# Reading a nanobody interface on a DUF370 protein

The target is a DUF370 domain-containing protein from Bacillota, and the sequence shown may be a single domain of it.

Target sequence: MFLHLGGDVSVSTKELIAILDMSLTARSGATGEYLKAIREDGLVKDVSGGSPKSIVITDGHVYLSAISPLTLKRRAECGGLPPEGMPEEEV

The binder is a nanobody of 116 residues, numbered sequentially rather than by an antibody scheme.

Starting sequence: QVQLVESGGGLVQPGGRLRLSCAASGFTGVVLAYQWYRQSPGTERELVAAIPGSVPATDYGDSVKGRFTISRDNAKTTVYLEMNSLKPEDTATYYCSAEDITGDYWGRGTQVTVSS

The two are predicted to dock like this:
């Protein structure tokens, strides 16, 4: 199963570790130190077009997605596809 | 070449107000967050406020909550720190910083002095 993150990018739900809110970049603590370390290794990819809402952590990379954490979580719970009757993208 | 340029510092009486500005330019990637830090001689640098580059969340150091407000204007690529109810212990050099996917960047600082 694949989770669409925006643009032409999808990730395997089997490799998905976490979906976090971009608000965490303003919080001090372990999440900020983790992102700094991963960024320095070149493992962060922006797939949002410059306006990310979500931080998607996988086994291989961390993705910055324009799709909200709630929407991504709902899709991941439904096998990576939009739930029936829900909008494709909620900004 | 990333640049962060602070302005708006100065001398102010206790209970006074200042607004600091940080003009940012030269970023080639997504800005993850902007921060204001401060440092007095002989102390460690202290986080004052932080705001993500793309969402409206904010966070503050405990000593400034309720008195300081961080904001940004993405059209001008400018970050602000509104400082109210200033106290002598707020005296410090204030630094703007930013993080993007390539690294951390710092301004040269602006002095704020709160004295009678």
């Amino acid at each position: 199963m694949f989770l669409h993150l925006g643009g032409d990018v999808s990730v395997s739900t089997k490799e998905l570790i976490a979906i976090l809110d971009m608000s965490l970049t303003a919080r001090s603590g372990a999440t900020g130190e983790y992102l700094k370390a991963i960024r320095e290794d070149g493992l962060v990819k922006d797939v949002s077009g410059g306006s990310p809402k979500s931080i998607v952590i996988t086994d291989g990379h961390v993705y910055l997605s324009a799709i909200s954490p709630l929407t991504l979580k709902r899709r991941a719970e439904c096998g990576g596809l939009p739930p029936e009757g829900m909008p494709e993208e909620e900004v | 070449q990333v640049q962060l340029v602070e302005s708006g510092g100065g001398l102010v009486q206790p209970g006074g107000r200042l607004r600091l500005s940080c003009a940012a330019s030269g970023f080639t990637g997504v800005v993850l967050a902007y921060q204001w830090y401060r440092q007095s001689p002989g102390t460690e640098r202290e986080l004052v406020a932080a705001i993500p580059g793309s969402v409206p969340a904010t966070d503050y150091g405990d000593s400034v909550k309720g008195r300081f407000t961080i904001s940004r204007d993405n059209a001008k690529t400018t970050v602000y720190l509104e400082m109210n109810s200033l106290k002598p212990e707020d005296t410090a050099t204030y630094y703007c910083s930013a993080e993007d996917i390539t690294g951390d960047y710092w301004g040269r600082g602006t002095q704020v002095t709160v004295s009678s």

The site on the target includes helical residues from Met22 to Arg39, strand residues Val44, Asp46, Lys53 and Leu64, and a loop from Gly50 to Pro52. Every structure here is computed, and every verdict on binding comes from a prediction rather than a measurement. Each variant edits the binder and is compared with the baseline, the best design so far.

## Across the binding loops

Q: What happens when Leu32 in CDR1 changes to Gln?

A: Predicted affinity falls sharply. Leu32 rests against target Met22, and its backbone hydrogen-bonds to target Thr25. With Gln, the binder has no reliable placement, perhaps because a polar amide suits the greasy methionine poorly.

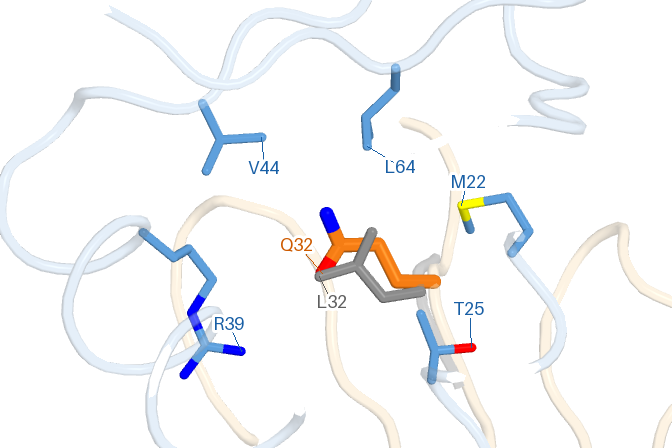
Leu32 to Gln, overlaid on the earlier pose, with the old side chain gray, the new one orange, and target residues including Met22 and Thr25 blue. Each close-up shows one of several predicted models, with close polar atoms joined by dashes; the text counts only contacts that most of the models share.

Q: What about Ile101 to Tyr together with Asp104 to Thr, both in CDR3?

A: The pair is predicted to be very harmful. Ile101 only grazes target Arg39, Val44 and Leu64, while Asp104 forms salt bridges with target Lys36 and Arg39. The variant's pose is uncertain. Either the added bulk or the lost charge could be responsible.

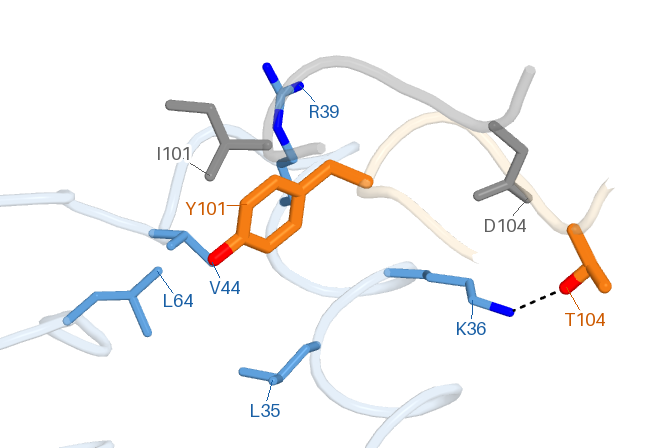
Ile101 to Tyr and Asp104 to Thr, with target Lys36, Arg39, Val44 and Leu64.

Q: How does Thr58 to Gly in CDR2 fare?

A: It is expected to hurt. Thr58 has no lasting contact with the target, so contacts do not explain why the variant fails to settle into a clear pose. Glycine may make the backbone too flexible.

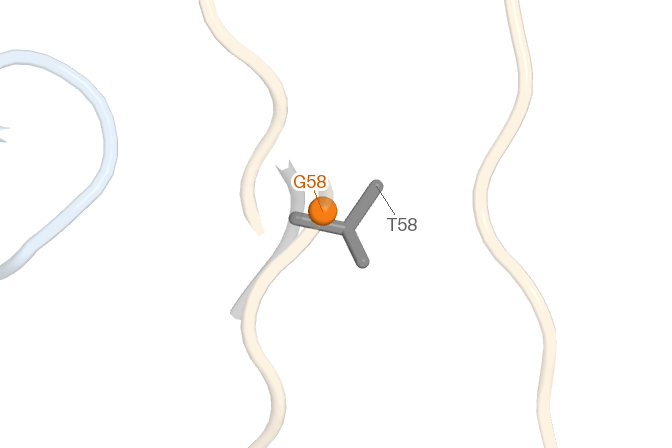
Thr58 to Gly, with no target residue near enough to draw.

Q: And Asp100 to Thr in CDR3?

A: Predicted affinity rises, and this variant becomes the baseline. Both residues hydrogen-bond to target Arg39 through the backbone. The gains lie elsewhere: binder Val30 now packs against target Leu64, and binder Ile101 against target Val44. Threonine may shape the loop so that these nonpolar groups meet.

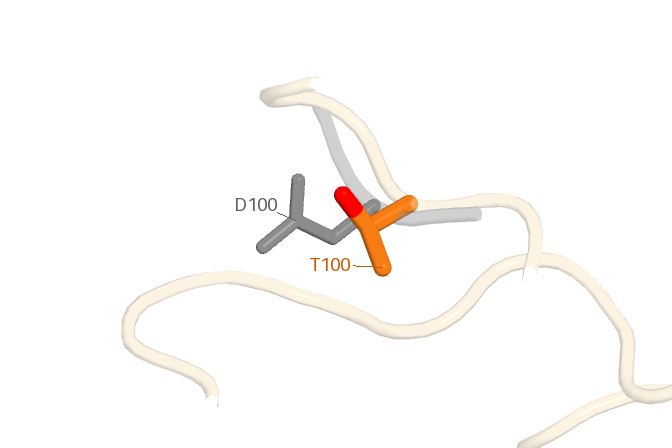
Asp100 to Thr, with no target residue within drawing range.

## CDR1, CDR2 and their neighbours

Q: What follows from Asp59 to Asn in CDR2 with Thr102 to Ser in CDR3?

A: The pair is predicted to be harmless, but brings no gain and is not kept. Asp59 brushes target Ala26 and Arg27, whereas Asn59 packs against Ala26 and hydrogen-bonds to its backbone. Position 102 skims target Arg39 either way. A new hydrogen bond need not improve the prediction.

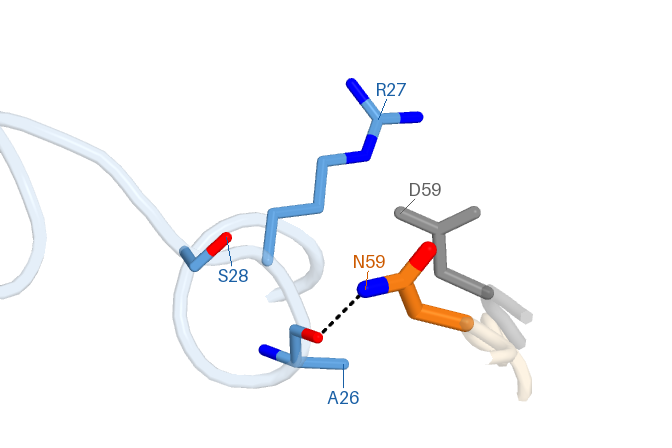
Asp59 to Asn, with target Ala26, Arg27 and Ser28.

Q: What does Val30 to Asn do in CDR1?

A: It is predicted to destabilize the complex greatly. Val30 nestles among target Asp46, Gly50, Pro52 and Leu64, and Asn leaves no dependable pose. A polar group probably gives up water here without enough hydrogen bonding in return.

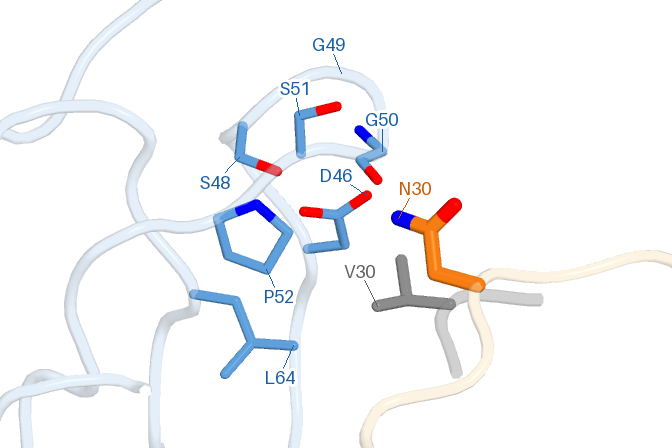
Val30 to Asn, overlaid on the earlier pose, with target Asp46, Gly50, Pro52 and Leu64.

Q: What if Ile51 in CDR2 becomes Val?

A: Predicted affinity holds about level, and Ile51 stays. Both residues make only glancing contact with target Ala26, and valine preserves the branched, nonpolar character.

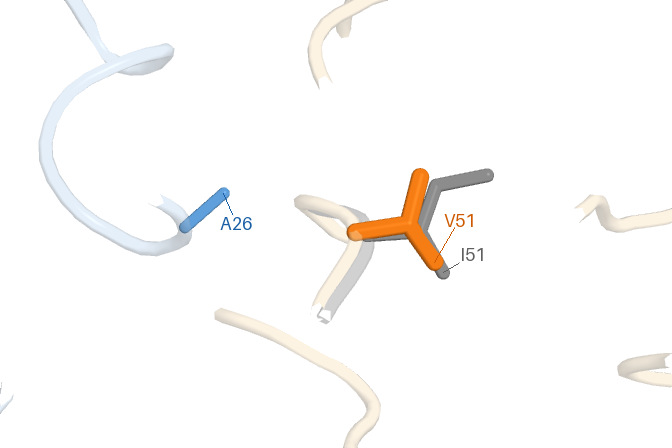
Ile51 to Val, with target Ala26.

Q: And Ile51 to Pro, combined with Thr100 to Leu in CDR3?

A: This is expected to hurt badly. Ile51 is marginal to the interface, while Thr100 has its backbone bond to target Arg39. The variant cannot be placed with confidence. Proline may distort CDR2, or leucine may disturb CDR3, but the two effects cannot be separated.

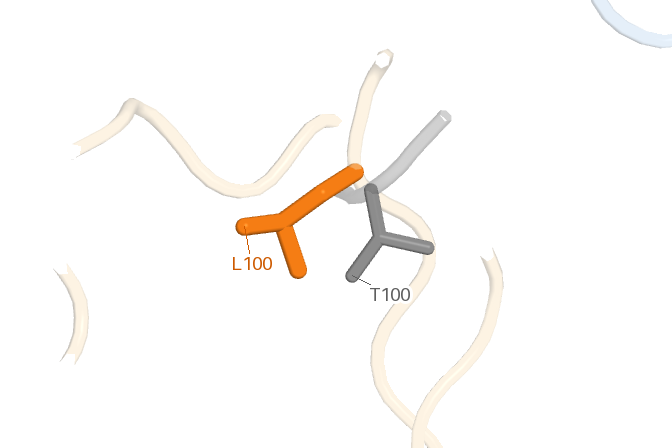
Thr100 to Leu, with no target residue close enough to show.

Q: What comes of Ala33 to His in CDR1?

A: The edit is predicted to be severely damaging. Ala33 sits against target Thr25, and with His no convincing pose emerges. The space beside the helix probably fits a methyl group but not a ring.

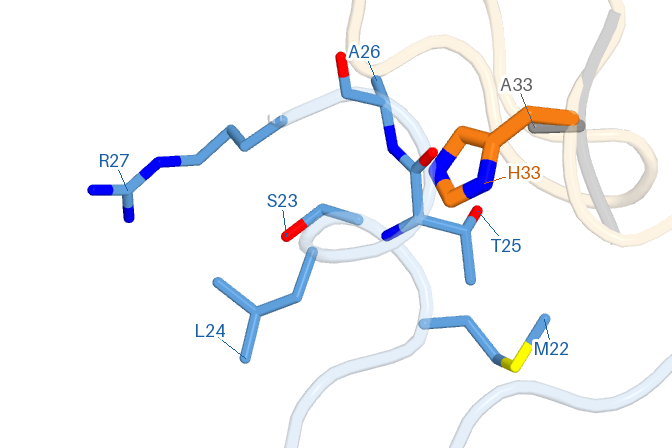
Ala33 to His, overlaid on the earlier pose, with target Met22 through Arg27.

## CDR3 and the surface around target Arg39

Q: How does Thr100 to Phe compare?

A: Predicted affinity drops steeply. Thr100 bonds to target Arg39 through its backbone, which Phe could do in principle, yet the pose becomes unreliable. As with Asp and Thr, the side chain may matter through its effect on loop shape.

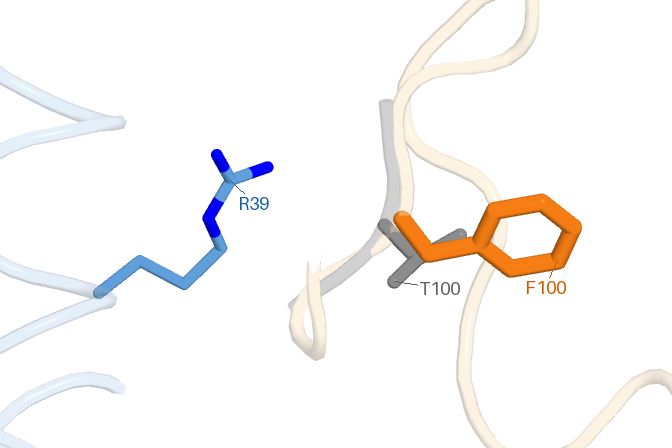
Thr100 to Phe, with target Arg39.

Q: What about Ile101 to Trp?

A: It is predicted to be harmful. Ile101 packs against target Val44, while Trp spreads over target Ile38, Arg39, Val44 and Val62. Meanwhile, binder Asp104 loses its salt bridge to target Lys36. The large ring may win its contacts by displacing the rest of the loop.

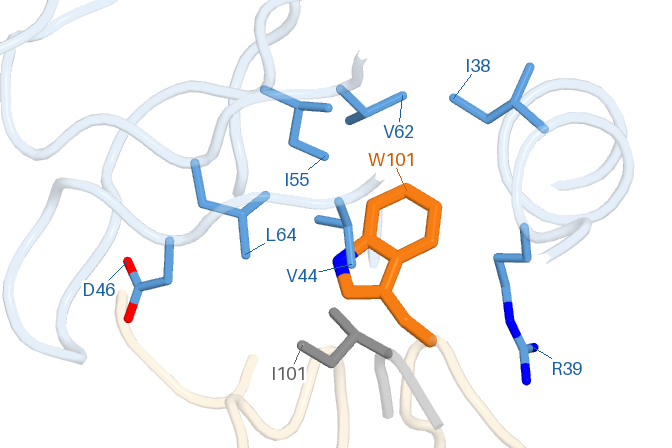
Ile101 to Trp, with target residues including Ile38, Arg39, Val44 and Val62.

Q: What happens with Glu99 to Tyr?

A: The edit is predicted to be advantageous and joins the baseline. Glu99 forms a salt bridge with target Lys36. Tyr instead hydrogen-bonds to the backbone of target Thr25 and lies against Thr25, Gly32 and Lys36.

Binder Leu32 also gains packing on target Leu35, and binder Gly103 a backbone bond to target Arg39. Binder Asp104 trades its Lys36 salt bridge for packing. A ring anchored by its hydroxyl seems to be worth more here than exposed charge pairs.

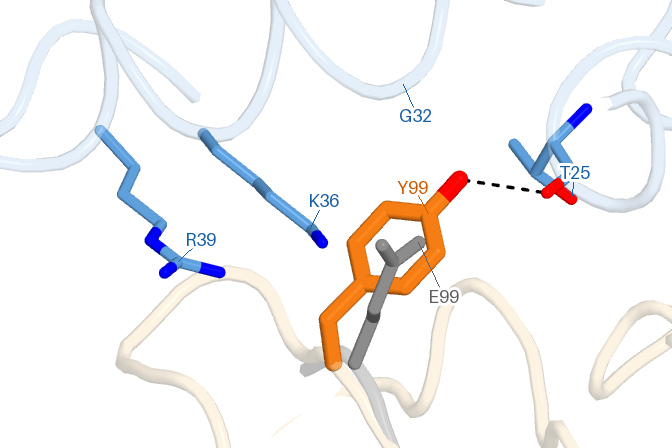
Glu99 to Tyr, with target Thr25, Gly32, Lys36 and Arg39.

Q: What is the effect of Thr100 to Ile with Asp104 to Val?

A: Together they are predicted to destabilize the complex severely. Both new residues merely graze target Arg39, so the backbone bond from 100 and the salt bridge from 104 disappear, along with 104's packing on target Lys36. Binder Val30, Leu32 and Asp59 also lose packing on target Gly50, Leu35 and Arg27, respectively. The wider interface appears to loosen, though neither edit can be blamed alone.

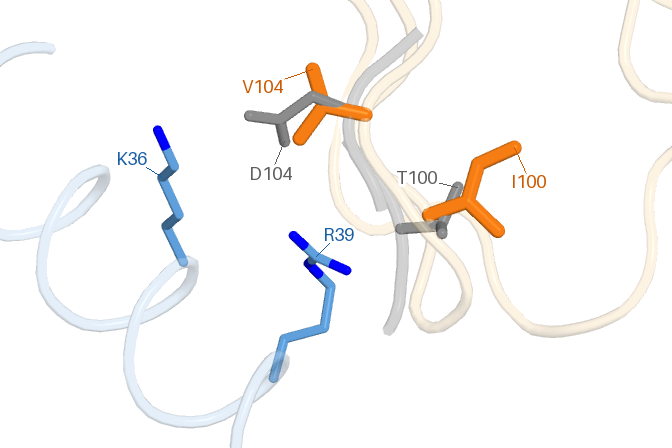
Asp104 to Val and Thr100 to Ile, with target Lys36 and Arg39.

Q: And Ile101 to Leu?

A: It is predicted to be tolerated, leaving the baseline unchanged. Leu keeps the contact with target Val44 and adds Leu64, but binder Leu32 and Tyr99 stop packing against target Thr25. Gain and loss may cancel.

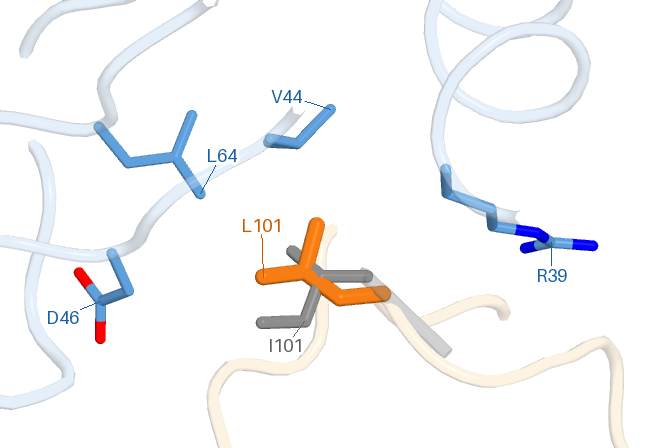
Ile101 to Leu, with target Arg39, Val44, Asp46 and Leu64.

Q: What if Ile101 becomes Ala?

A: Predicted affinity falls a long way. Ala still touches target Val44, so the contact partners alone do not explain it. Given the results for Trp and Leu, this patch probably needs a medium-sized nonpolar side chain, and a methyl group buries too little.

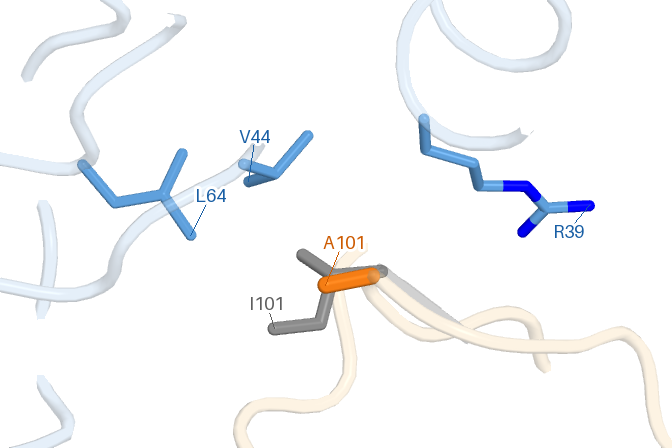
Ile101 to Ala, with target Arg39, Val44 and Leu64.

## CDR2 and CDR3 along the target's helical surface

Q: How do Ala50 to Leu in CDR2 and Thr100 to Asn in CDR3 fare together?

A: They are expected to hurt greatly. Ala50 packs against target Ala26, and Thr100 bonds to target Arg39, but the variant has no trustworthy pose. Leucine may crowd the helix, or asparagine may alter CDR3. Neither edit is tested alone.

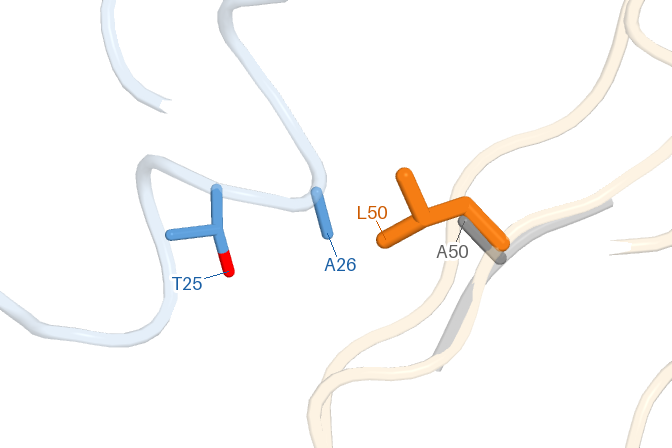
Ala50 to Leu, with target Thr25 and Ala26.

Q: What does Asp104 to Trp do?

A: It is predicted to be highly damaging. Asp104 packs against target Lys36 and pairs with target Arg39, and with Trp the binder's position is unresolved. The Thr and Val variants also remove this charge, though alongside other edits. All are consistent with an acid suiting this basic patch, although Trp's bulk may contribute too.

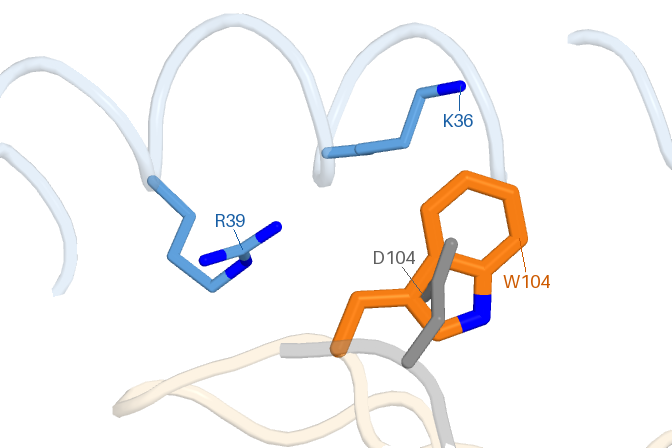
Asp104 to Trp, with target Lys36 and Arg39.

Q: What about binder Pro52 to Ser in CDR2, together with Ile101 to Leu?

A: The pair is predicted to be helpful, and both edits enter the baseline. Binder Pro52 packs against target Ser23 and Ala26, whereas Ser hydrogen-bonds to target Thr25. Leu101 again extends the packing from target Val44 to Leu64, and binder Thr58 gains a backbone bond to target Arg27. Since Leu101 alone makes little difference, serine probably drives the gain, although the edits may cooperate.

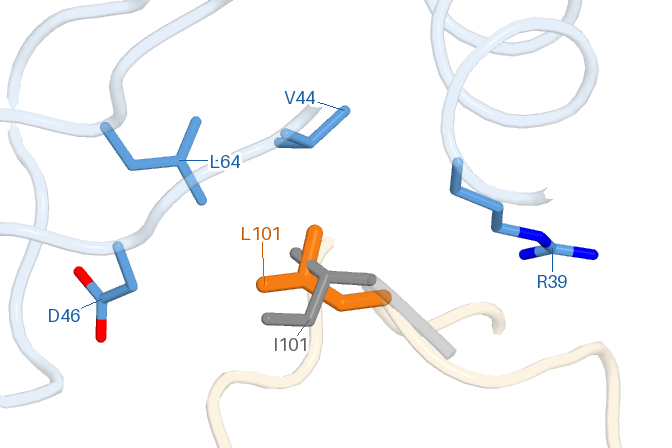
Ile101 to Leu, with target Val44 and Leu64 alongside Arg39 and Asp46.

Q: What happens when Thr58 becomes Glu?

A: Predicted affinity is essentially unchanged, and Thr58 stays. Either residue bonds to target Arg27 through its backbone. Taken with the Gly result, this suggests that backbone stability matters more here than a particular side chain.

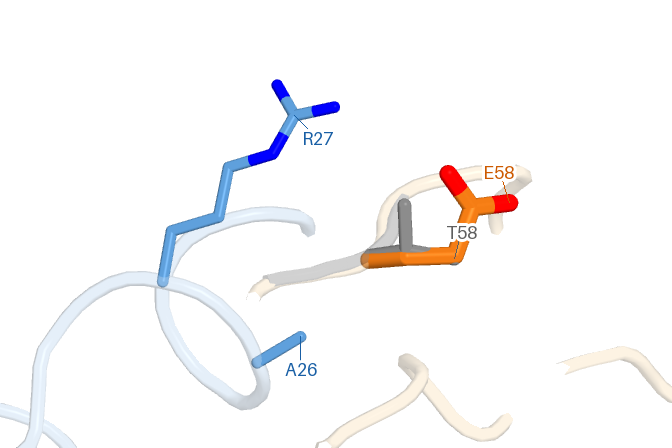
Thr58 to Glu, with target Ala26 and Arg27.

## The whole interface

The best design carries Pro52 to Ser, Glu99 to Tyr, Asp100 to Thr and Ile101 to Leu. Its modelled interface is confident, and its predicted binding is far better than that of the starting design.

Final sequence: QVQLVESGGGLVQPGGRLRLSCAASGFTGVVLAYQWYRQSPGTERELVAAISGSVPATDYGDSVKGRFTISRDNAKTTVYLEMNSLKPEDTATYYCSAYTLTGDYWGRGTQVTVSS

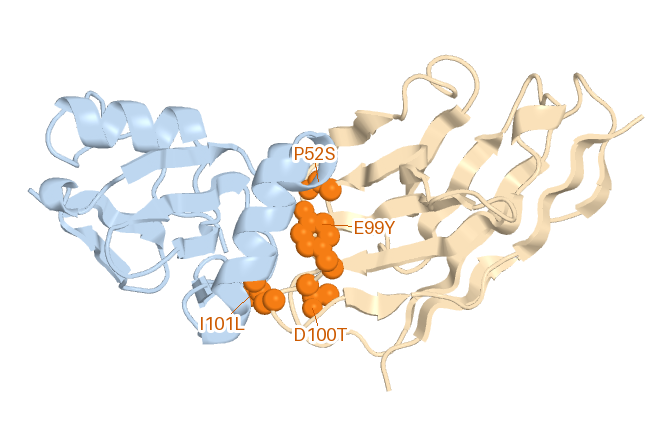
The final complex, with the target pale blue, the binder pale orange, and side chains that differ from the start as orange spheres.

Around target Thr25, the predictions favor close packing with well-placed hydroxyls: a nonpolar Leu32, a small Ala33, Tyr99 and probably Ser52 on the binder. Binder Val30 suits the loop at target Pro52. Binder Ser54 and Val55, never varied, also hold the region around target Met22, Pro52 and Lys53.

In CDR3, they favor Thr at 100, Ile or Leu at 101 against the target's Val44 patch, and Asp at 104, which in the final model forms salt bridges with both target Lys36 and Arg39. Conservative changes at binder positions 51, 59 and 102 appear tolerated, as does Glu at 58.

The predictions argue against polar amides at binder positions 30 and 32, rings at 33 and 100, Gly at 58, very small or very large residues at 101, and giving up the acid at 104.